Target, the anaerobic ribonucleoside-triphosphate reductase activating protein from a Bacteroidia bacterium (possibly one domain of it): MLKYTSFEIVFQEVPDEVTLAFSISNCPHRCINCHSAYLRDDVGIELTQLVITKLLDKYSGEVSCVCFMGGDANKDDLFDMASFVKQIGLRTAWYSGDNNISDDKFLSVFDYIKVGEYIEKLGGLKQKTTNQRLYKITDMQLEDMTYKFWEHI

Starting binder, a nanobody: QVQLVESGGGLVQAGGSLRLSCAVSGRIPSRRVMGWFRQAPGKEREFVATIVWRSGYTLYADSVKGRFTISRDTAKNMVFLQMNSLKIEDTALYYCAVGGLYYLLGSDDPDAVLYWGQGTQVTVSS

Modelled complex:
Amino acid sequence: MLKYTSFEIVFQEVPDEVTLAFSISNCPHRCINCHSAYLRDDVGIELTQLVITKLLDKYSGEVSCVCFMGGDANKDDLFDMASFVKQIGLRTAWYSGDNNISDDKFLSVFDYIKVGEYIEKLGGLKQKTTNQRLYKITDMQLEDMTYKFWEHI
Amino acid sequence: QVQLVESGGGLVQAGGSLRLSCAVSGRIPSRRVMGWFRQAPGKEREFVATIVWRSGYTLYADSVKGRFTISRDTAKNMVFLQMNSLKIEDTALYYCAVGGLYYLLGSDDPDAVLYWGQGTQVTVSS
């Protein structure tokens, strides 16, 4: 099952979207000097369709996208939840710690996918040196949108 | 302010068909859910079918799956319930309703429905 430790309304993490973002726990990755190492534990609250719909109703009309920050250890549950969000008419985003999109099925349920492990010397998405990429998916095709993080200092 | 006006109820023989309509006055926000509930004498009001206004995503109660179809016409601001293969136990007062996304999941929360219609009676005879 998916568990989350926090949620936020964010404006920059998914370009051109107002996003309800969930910090997903049980992260399987062991990136050196990870800023979110506490998410490696199996902690937090179960992320359910009821949780998502209740929060979306609370922020009705302002949120355009739901982002799952993590979920790599529970990809089948992630796929099902993303499919639900898409069915009710919101865009979907995934911040994965994987270096590649391993299964094309995720292109059918996500409008945005970030890939790339955290490598400290290369930095995160805000650094031009980053190994990380944010893709926008349209009709199963990827568009690299990473430059959007570099348009302003 | 949203007002809901149901029509199309009546008396029908078992095995027959009936089509309910719900005219909606006012603007429906895109994330609202439209639906039908019913209440038989001496029973609690129960979920029948819902449709997400923007996406057209639908859910049905198990008791009506395969027999009932919910639809909407966004241009005419209308919701419909096509009821086929009607059974005596489908006899009830049918309500059109508007709610949020939480309403879609058939929640126990009594505040999930924002607006109710007055209801239209469906009576199925043998």

The target site comprises helical residues from Gln49 to Asp57 and from Phe84 to Ile88, plus adjoining loops. All structures and outcomes here come from computer prediction, with nothing measured in an assay. Numbering is sequential along each chain. Every edit is to the binder, and each mutant is compared with the baseline, the best design so far.

## Mutant 1

Problem: In CDR2, Ser55 hydrogen-bonds to the target's Gln87 backbone and contacts its Ile88, while Tyr57 rests against its Gln87. What do Ser55 to Asp and Tyr57 to Phe do?

Solution: They are predicted to be strongly deleterious, and no reliable pose emerges. A charge beside hydrophobic Ile88 or the missing tyrosine hydroxyl could be responsible.

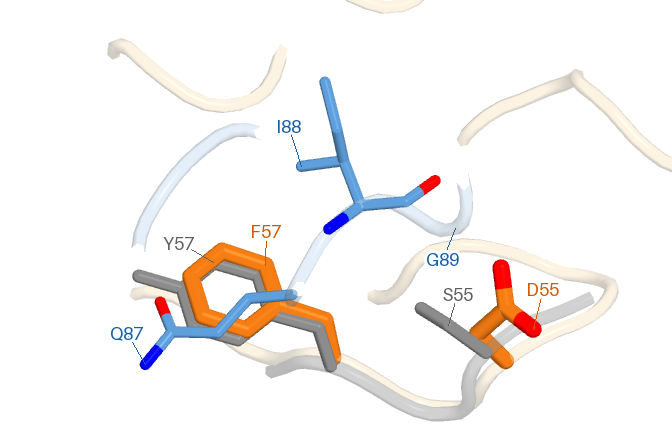
Ser55 to Asp and Tyr57 to Phe near target Gln87 and Ile88, with old side chains gray, new ones orange and target residues blue. In every panel, a dashed line is a polar contact in that particular model; a bond that most other predictions lack is treated as absent in the text.

## Mutant 2

Problem: In CDR3, Leu101 contacts target Thr53 and Leu56, and its backbone bonds to target Asp57. Leu105 covers target Gln49, Leu50, Thr53 and Phe84. How do Leu101 to His and Leu105 to Trp fare?

Solution: This is a far poorer predicted binder, with no dependable placement. Histidine may be too polar for this greasy surface, or tryptophan too bulky.

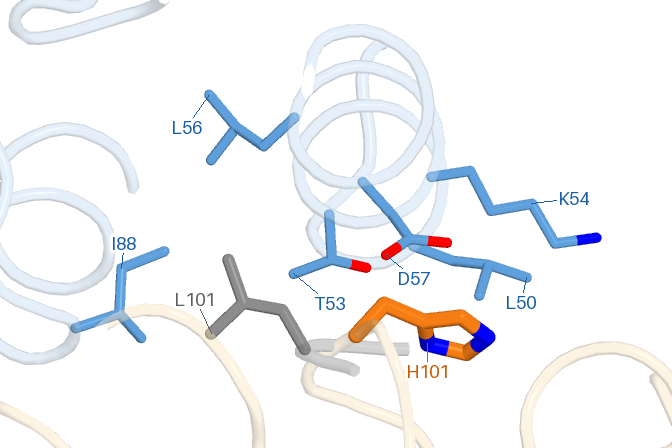
Leu101 to His near target Thr53, Leu56 and Asp57.

## Mutant 3

Problem: In CDR3, Gly100 grazes target Asp57. Tyr102 lies against target Leu50 and Lys54, its backbone bonded to Asp57. What follows from Gly100 to Leu and Tyr102 to Ser?

Solution: The pair is predicted to be beneficial and becomes the baseline. Leu100 packs against Asp57. Ser102 contacts target Thr53 and Lys54, keeps the backbone bond and adds a side-chain hydrogen bond to Asp57. A hydroxyl suits that carboxylate, though either edit could supply the gain.

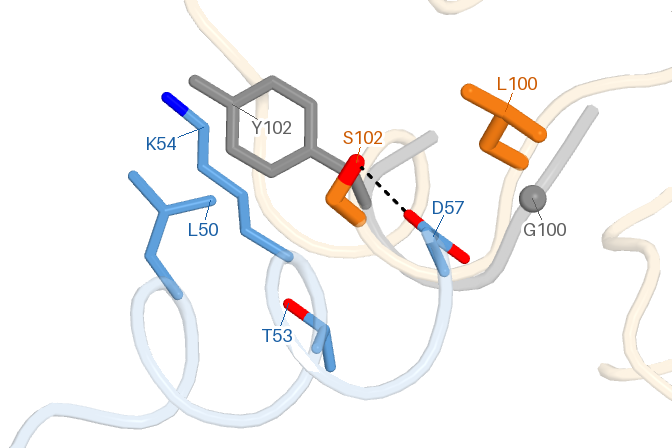
Gly100 to Leu and Tyr102 to Ser near target Thr53, Lys54 and Asp57.

## Mutant 4

Problem: Arg31 in CDR1 bonds to the target's Val63 backbone and touches its Leu90. Pro110 in CDR3 has no lasting contact. Do Arg31 to Asn and Pro110 to Leu matter?

Solution: Their predicted effect is neutral. Asn31 meets target Ser60 instead, and Leu110 stays clear. Binder Arg54 gains target Gly89 while Ser102 loses target Lys54, so gains and losses may cancel.

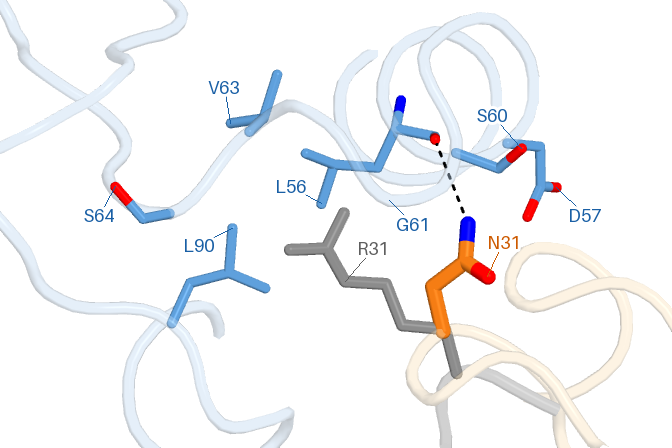
Arg31 to Asn near target Ser60, Val63 and Leu90.

## Mutant 5

Problem: Neither Pro29 in CDR1 nor Ala112 in CDR3 steadily touches the target. What about Pro29 to Leu with Ala112 to Leu?

Solution: The prediction is essentially unchanged, although Leu105 loses target Thr53. Neither new leucine engages the target, which probably explains the indifference.

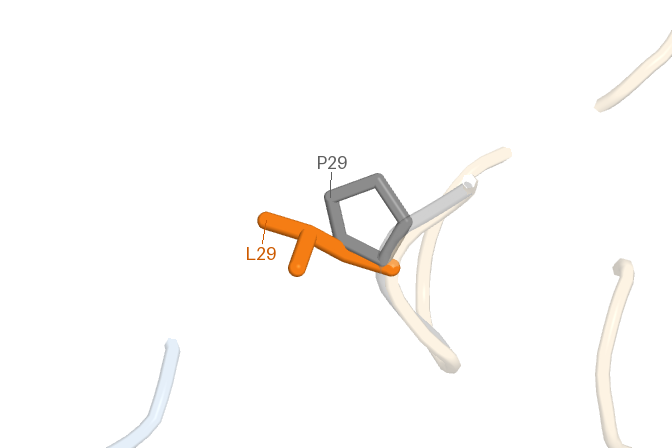
Pro29 to Leu, with no target residue close enough to draw.

## Mutant 6

Problem: Leu100 touches target Asp57, and Leu101 now contacts target Thr53, Leu56 and Ile88. What happens with Leu100 to His and Leu101 to Tyr?

Solution: The edits are predicted to be neutral. Both positions keep their contacts, and Tyr101 also reaches target Leu90. Binder Asp109 pairs with target Lys54, and Val52 replaces Ser55 against target Ile88. A ring apparently fits at 101 in this setting.

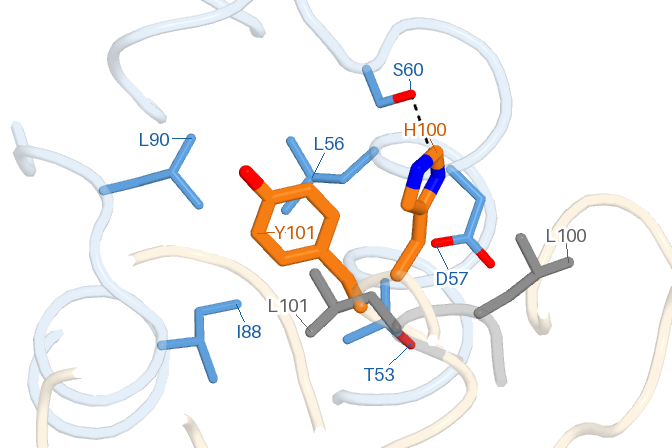
Leu100 to His and Leu101 to Tyr near target Leu56, Asp57 and Leu90.

## Mutant 7

Problem: Arg31 engages target Val63 and Leu90, and Leu105 covers target Gln49, Leu50, Thr53 and Phe84. How does Arg31 to Asn fare alongside Leu105 to Val?

Solution: This better predicted binder becomes the baseline. Val105 keeps those partners, while Asn31 only brushes target Ser60 and Gly61. Binder Val52 and Arg54 gain target Ile88 and Gly89, respectively. The smaller valine may let the nanobody settle closer, though it is never tested alone.

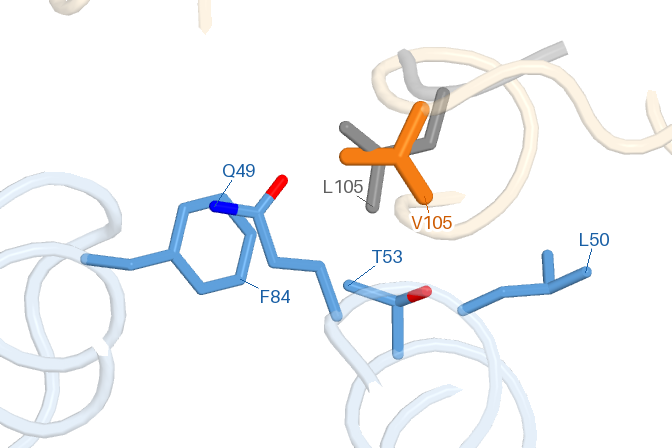
Leu105 to Val near target Gln49, Leu50, Thr53 and Phe84.

## Mutant 8

Problem: Gly106 and Asp108 in CDR3 lack steady contacts. What do Gly106 to Leu and Asp108 to Asn change?

Solution: Predicted binding stays about level. Leu106 reaches target Leu50, Asn108 remains free, and binder Asp109 forms a salt bridge with target Lys54. Val105 loses target Thr53 and Phe84, perhaps offsetting those gains.

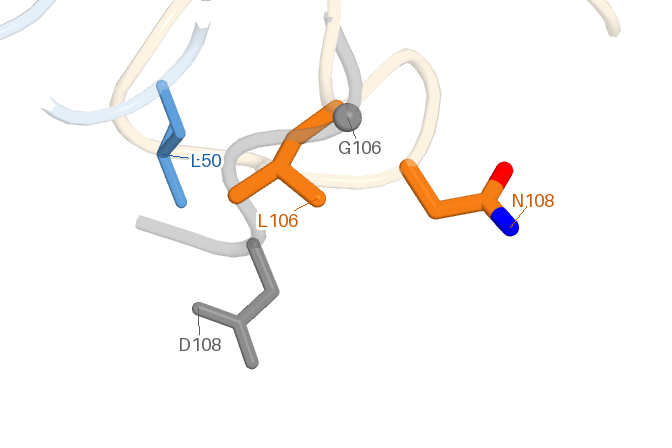
Gly106 to Leu and Asp108 to Asn, with target Leu50.

## Mutant 9

Problem: Leu101 contacts target Thr53 and Leu56, and Ser102 bonds to target Asp57 beside Lys54. What results from Leu101 to Gln and Ser102 to Arg?

Solution: They are predicted to destabilize the complex greatly, leaving no credible pose. Glutamine may suit the hydrophobic patch poorly, and arginine could repel Lys54.

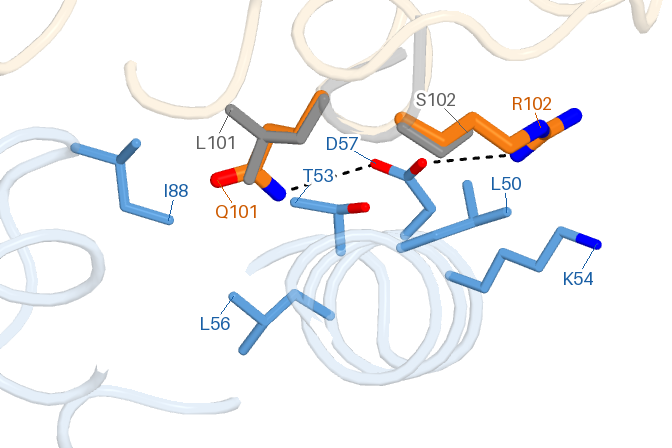
Leu101 to Gln and Ser102 to Arg near target Lys54, Leu56 and Asp57.

## Mutant 10

Problem: Binder Tyr57 leans on target Gln87, and Leu101 on target Thr53 and Leu56. How do Tyr57 to Gln and Leu101 to Tyr compare?

Solution: The prediction is strongly deleterious. Both keep their partners, and Asn31 bonds to target Ser60, but Arg54 loses target Gly89 and Ser55 loses target Ile88. Since mutant 6 tolerates Tyr101, suspicion falls on Gln57, although the backgrounds differ.

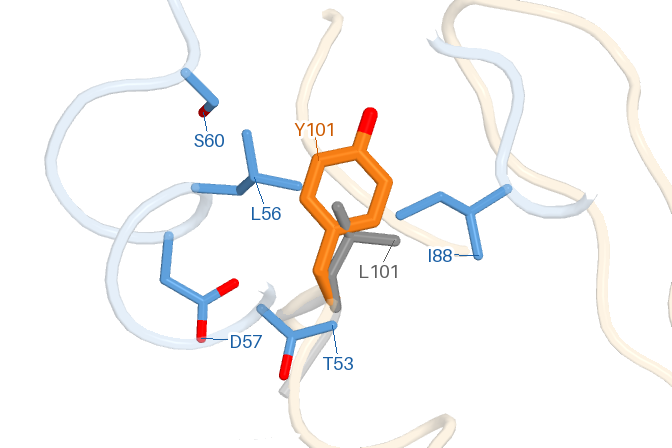
Leu101 to Tyr near target Thr53, Leu56 and Asp57.

## Mutant 11

Problem: Gly99 and Gly106 in CDR3 make no steady contact. What comes of Gly99 to Leu with Gly106 to Leu?

Solution: They are predicted to stabilize the complex, and both enter the baseline. Leu106 meets target Leu50. Binder Asn31 bonds to the target's Gly61 backbone, Leu101 gains its Ile88 and Asp109 pairs with its Lys54, while Val105 loses its Thr53. Leu99 stays off the target but may shape the loop, since Leu106 brings no net gain in mutant 8.

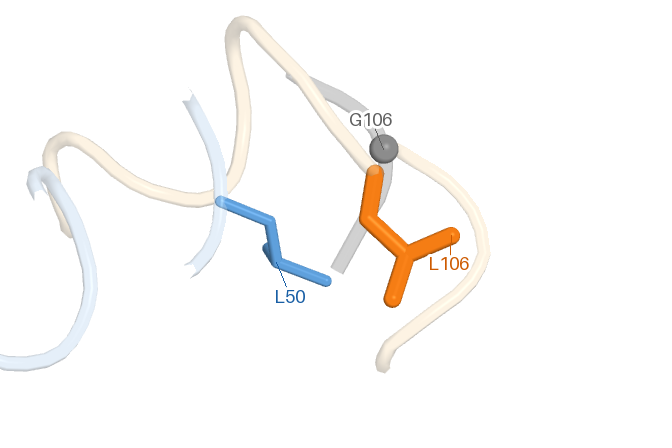
Gly106 to Leu beside target Leu50.

## Mutant 12

Problem: Pro29 now skims target Ser60, and Asp108 still has no partner. What do Pro29 to Leu and Asp108 to Asn do?

Solution: The predicted outcome is neutral. Leu29 packs against Ser60 and Asn108 stays free, but Asn31 loses its bond to target Gly61, possibly an even trade.

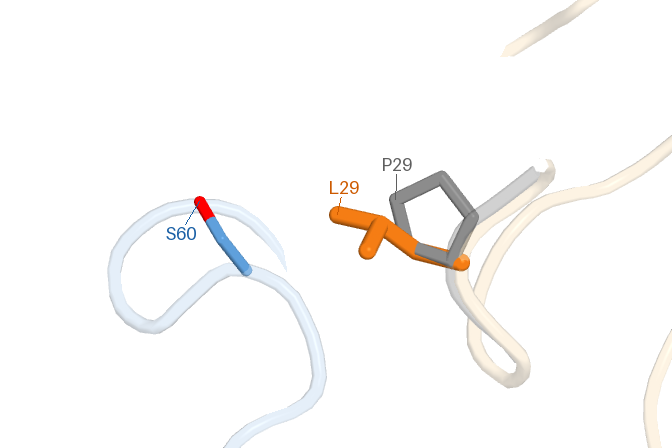
Pro29 to Leu beside target Ser60.

## Mutant 13

Problem: Val52 and Ser55 in CDR2 both touch target Ile88, and Ser55 bonds to the target's Gln87 backbone. How do Val52 to Ile and Ser55 to Thr fare?

Solution: The mutant is a poorer predicted binder. Ile52 keeps Ile88, but Thr55 shifts to target Gly89 and loses the hydrogen bond. Leu101 also loses Ile88, though binder Tyr57 gains it. The added bulk may crowd this corner.

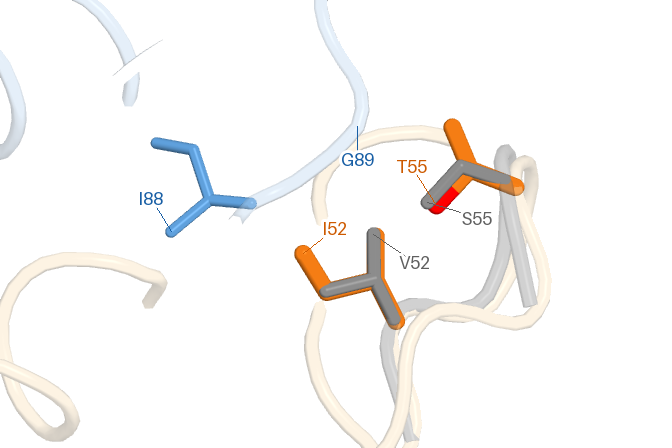
Val52 to Ile and Ser55 to Thr near target Ile88 and Gly89, with the old binder laid onto the new pose.

## Mutant 14

Problem: Binder Tyr57 contacts target Gln87, and Leu101 contacts target Thr53, Leu56 and Ile88. What follows from Tyr57 to Leu and Leu101 to Trp?

Solution: Predicted binding falls sharply. Leu57 adds Ile88, and Trp101 spreads onto target Asp57 and Leu90. However, Asn31 loses target Leu56 and Ser60, and Arg54 loses target Gly89. Tryptophan may displace neighboring loops, or the tyrosine may be missed.

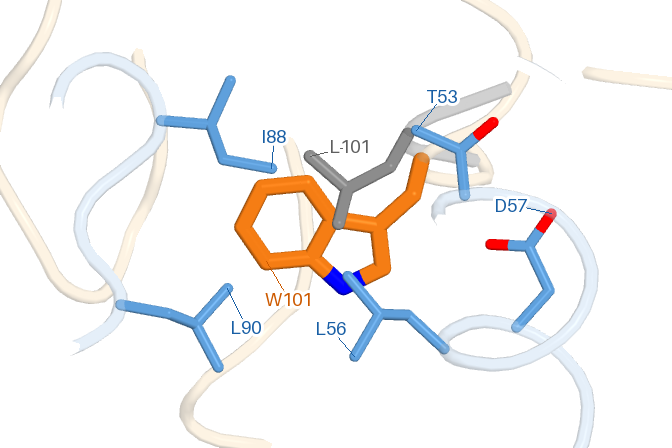
Leu101 to Trp near target Leu56, Ile88 and Leu90.

## Mutant 15

Problem: With Tyr57 on target Gln87 and Leu101 on target Thr53, Leu56 and Ile88, what do Tyr57 to Phe and Leu101 to Ser do?

Solution: They are predicted to be highly deleterious, and the pose becomes uncertain. Serine probably leaves the hydrophobic patch uncovered, but Phe57, shared with mutant 1, is also suspect.

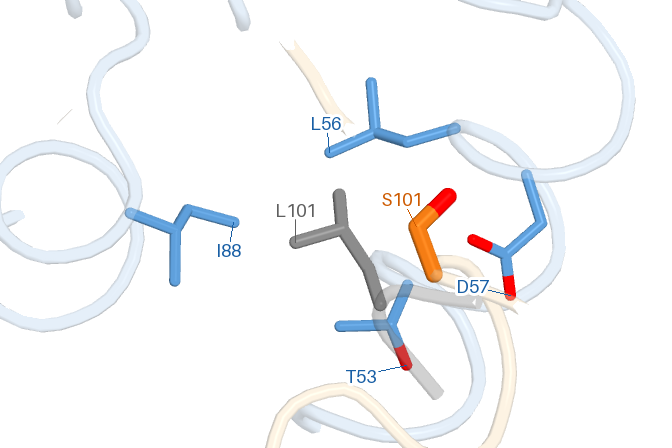
Leu101 to Ser, laid onto the baseline pose, near target Thr53, Leu56 and Ile88.

## Mutant 16

Problem: Ser55 bonds to the target's Gln87 backbone and shares its Ile88 with Leu101. What about Ser55 to Glu and Leu101 to Val?

Solution: This is a much poorer predicted binder, without a trustworthy pose. Glutamate cannot normally donate a hydrogen bond as serine does, and valine may be too short.

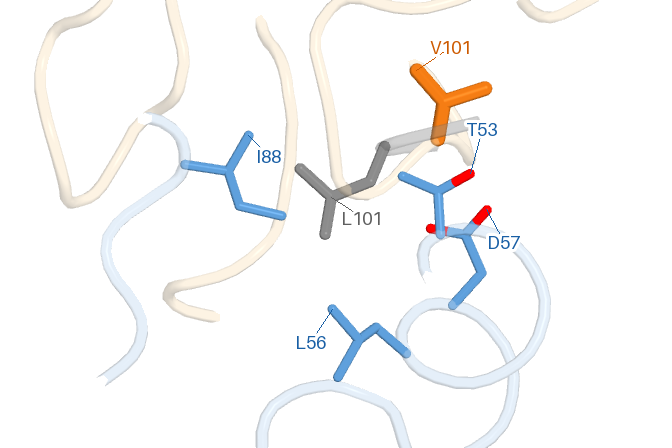
Leu101 to Val, laid onto the baseline pose, near target Thr53, Leu56 and Ile88.

## Mutant 17

Problem: Arg54 in CDR2 rests on target Gly89, and Leu101 on target Thr53, Leu56 and Ile88. How do Arg54 to Pro and Leu101 to Phe fare?

Solution: They are predicted to destabilize the complex. Pro54 only grazes Ile88, Phe101 trades Ile88 for target Leu90, and Ser55 loses Ile88 too. Proline may distort CDR2, though the ring could also contribute.

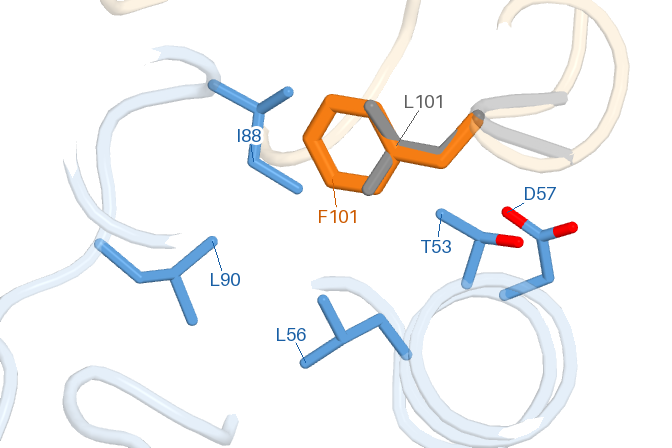
Leu101 to Phe near target Leu56, Ile88 and Leu90.

## What the target wants

The best design is mutant 11, carrying Arg31 to Asn, Gly99 to Leu, Gly100 to Leu, Tyr102 to Ser, Leu105 to Val and Gly106 to Leu: QVQLVESGGGLVQAGGSLRLSCAVSGRIPSNRVMGWFRQAPGKEREFVATIVWRSGYTLYADSVKGRFTISRDTAKNMVFLQMNSLKIEDTALYYCAVLLLSYLVLSDDPDAVLYWGQGTQVTVSS

It is a far better predicted binder than the start, with moderate confidence in its interface.

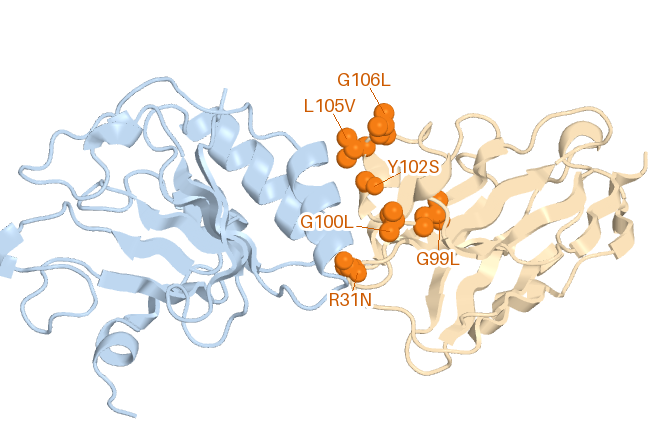
The final complex, with the target pale blue, the binder pale orange and changed side chains as orange spheres.

Because the edits come in pairs, individual preferences remain inferences. The predictions favor a CDR3 with aliphatic side chains along the target's helices: Leu101 on Thr53, Leu56 and Ile88, Val105 on Gln49, Leu50 and Phe84, and Leu106 on Leu50, perhaps supported by Leu99. Target Asp57 takes backbone hydrogen bonds from binder positions 101 and 102, a small hydroxyl at 102 and packing from Leu100. Binder Asp109 complements target Lys54, and Asn31 bonds to the backbone of target Leu56 and Gly61.

In CDR2, the predictions favor keeping Val52, Arg54, Ser55 and Tyr57 against target Gln87 to Gly89. They argue against replacing Ser55 or Tyr57, and against shrinking Leu101 or putting histidine or glutamine there. A larger ring at 101 is at best neutral. Proline at 54, arginine at 102 and tryptophan at 105 each appear only in a poorer predicted binder.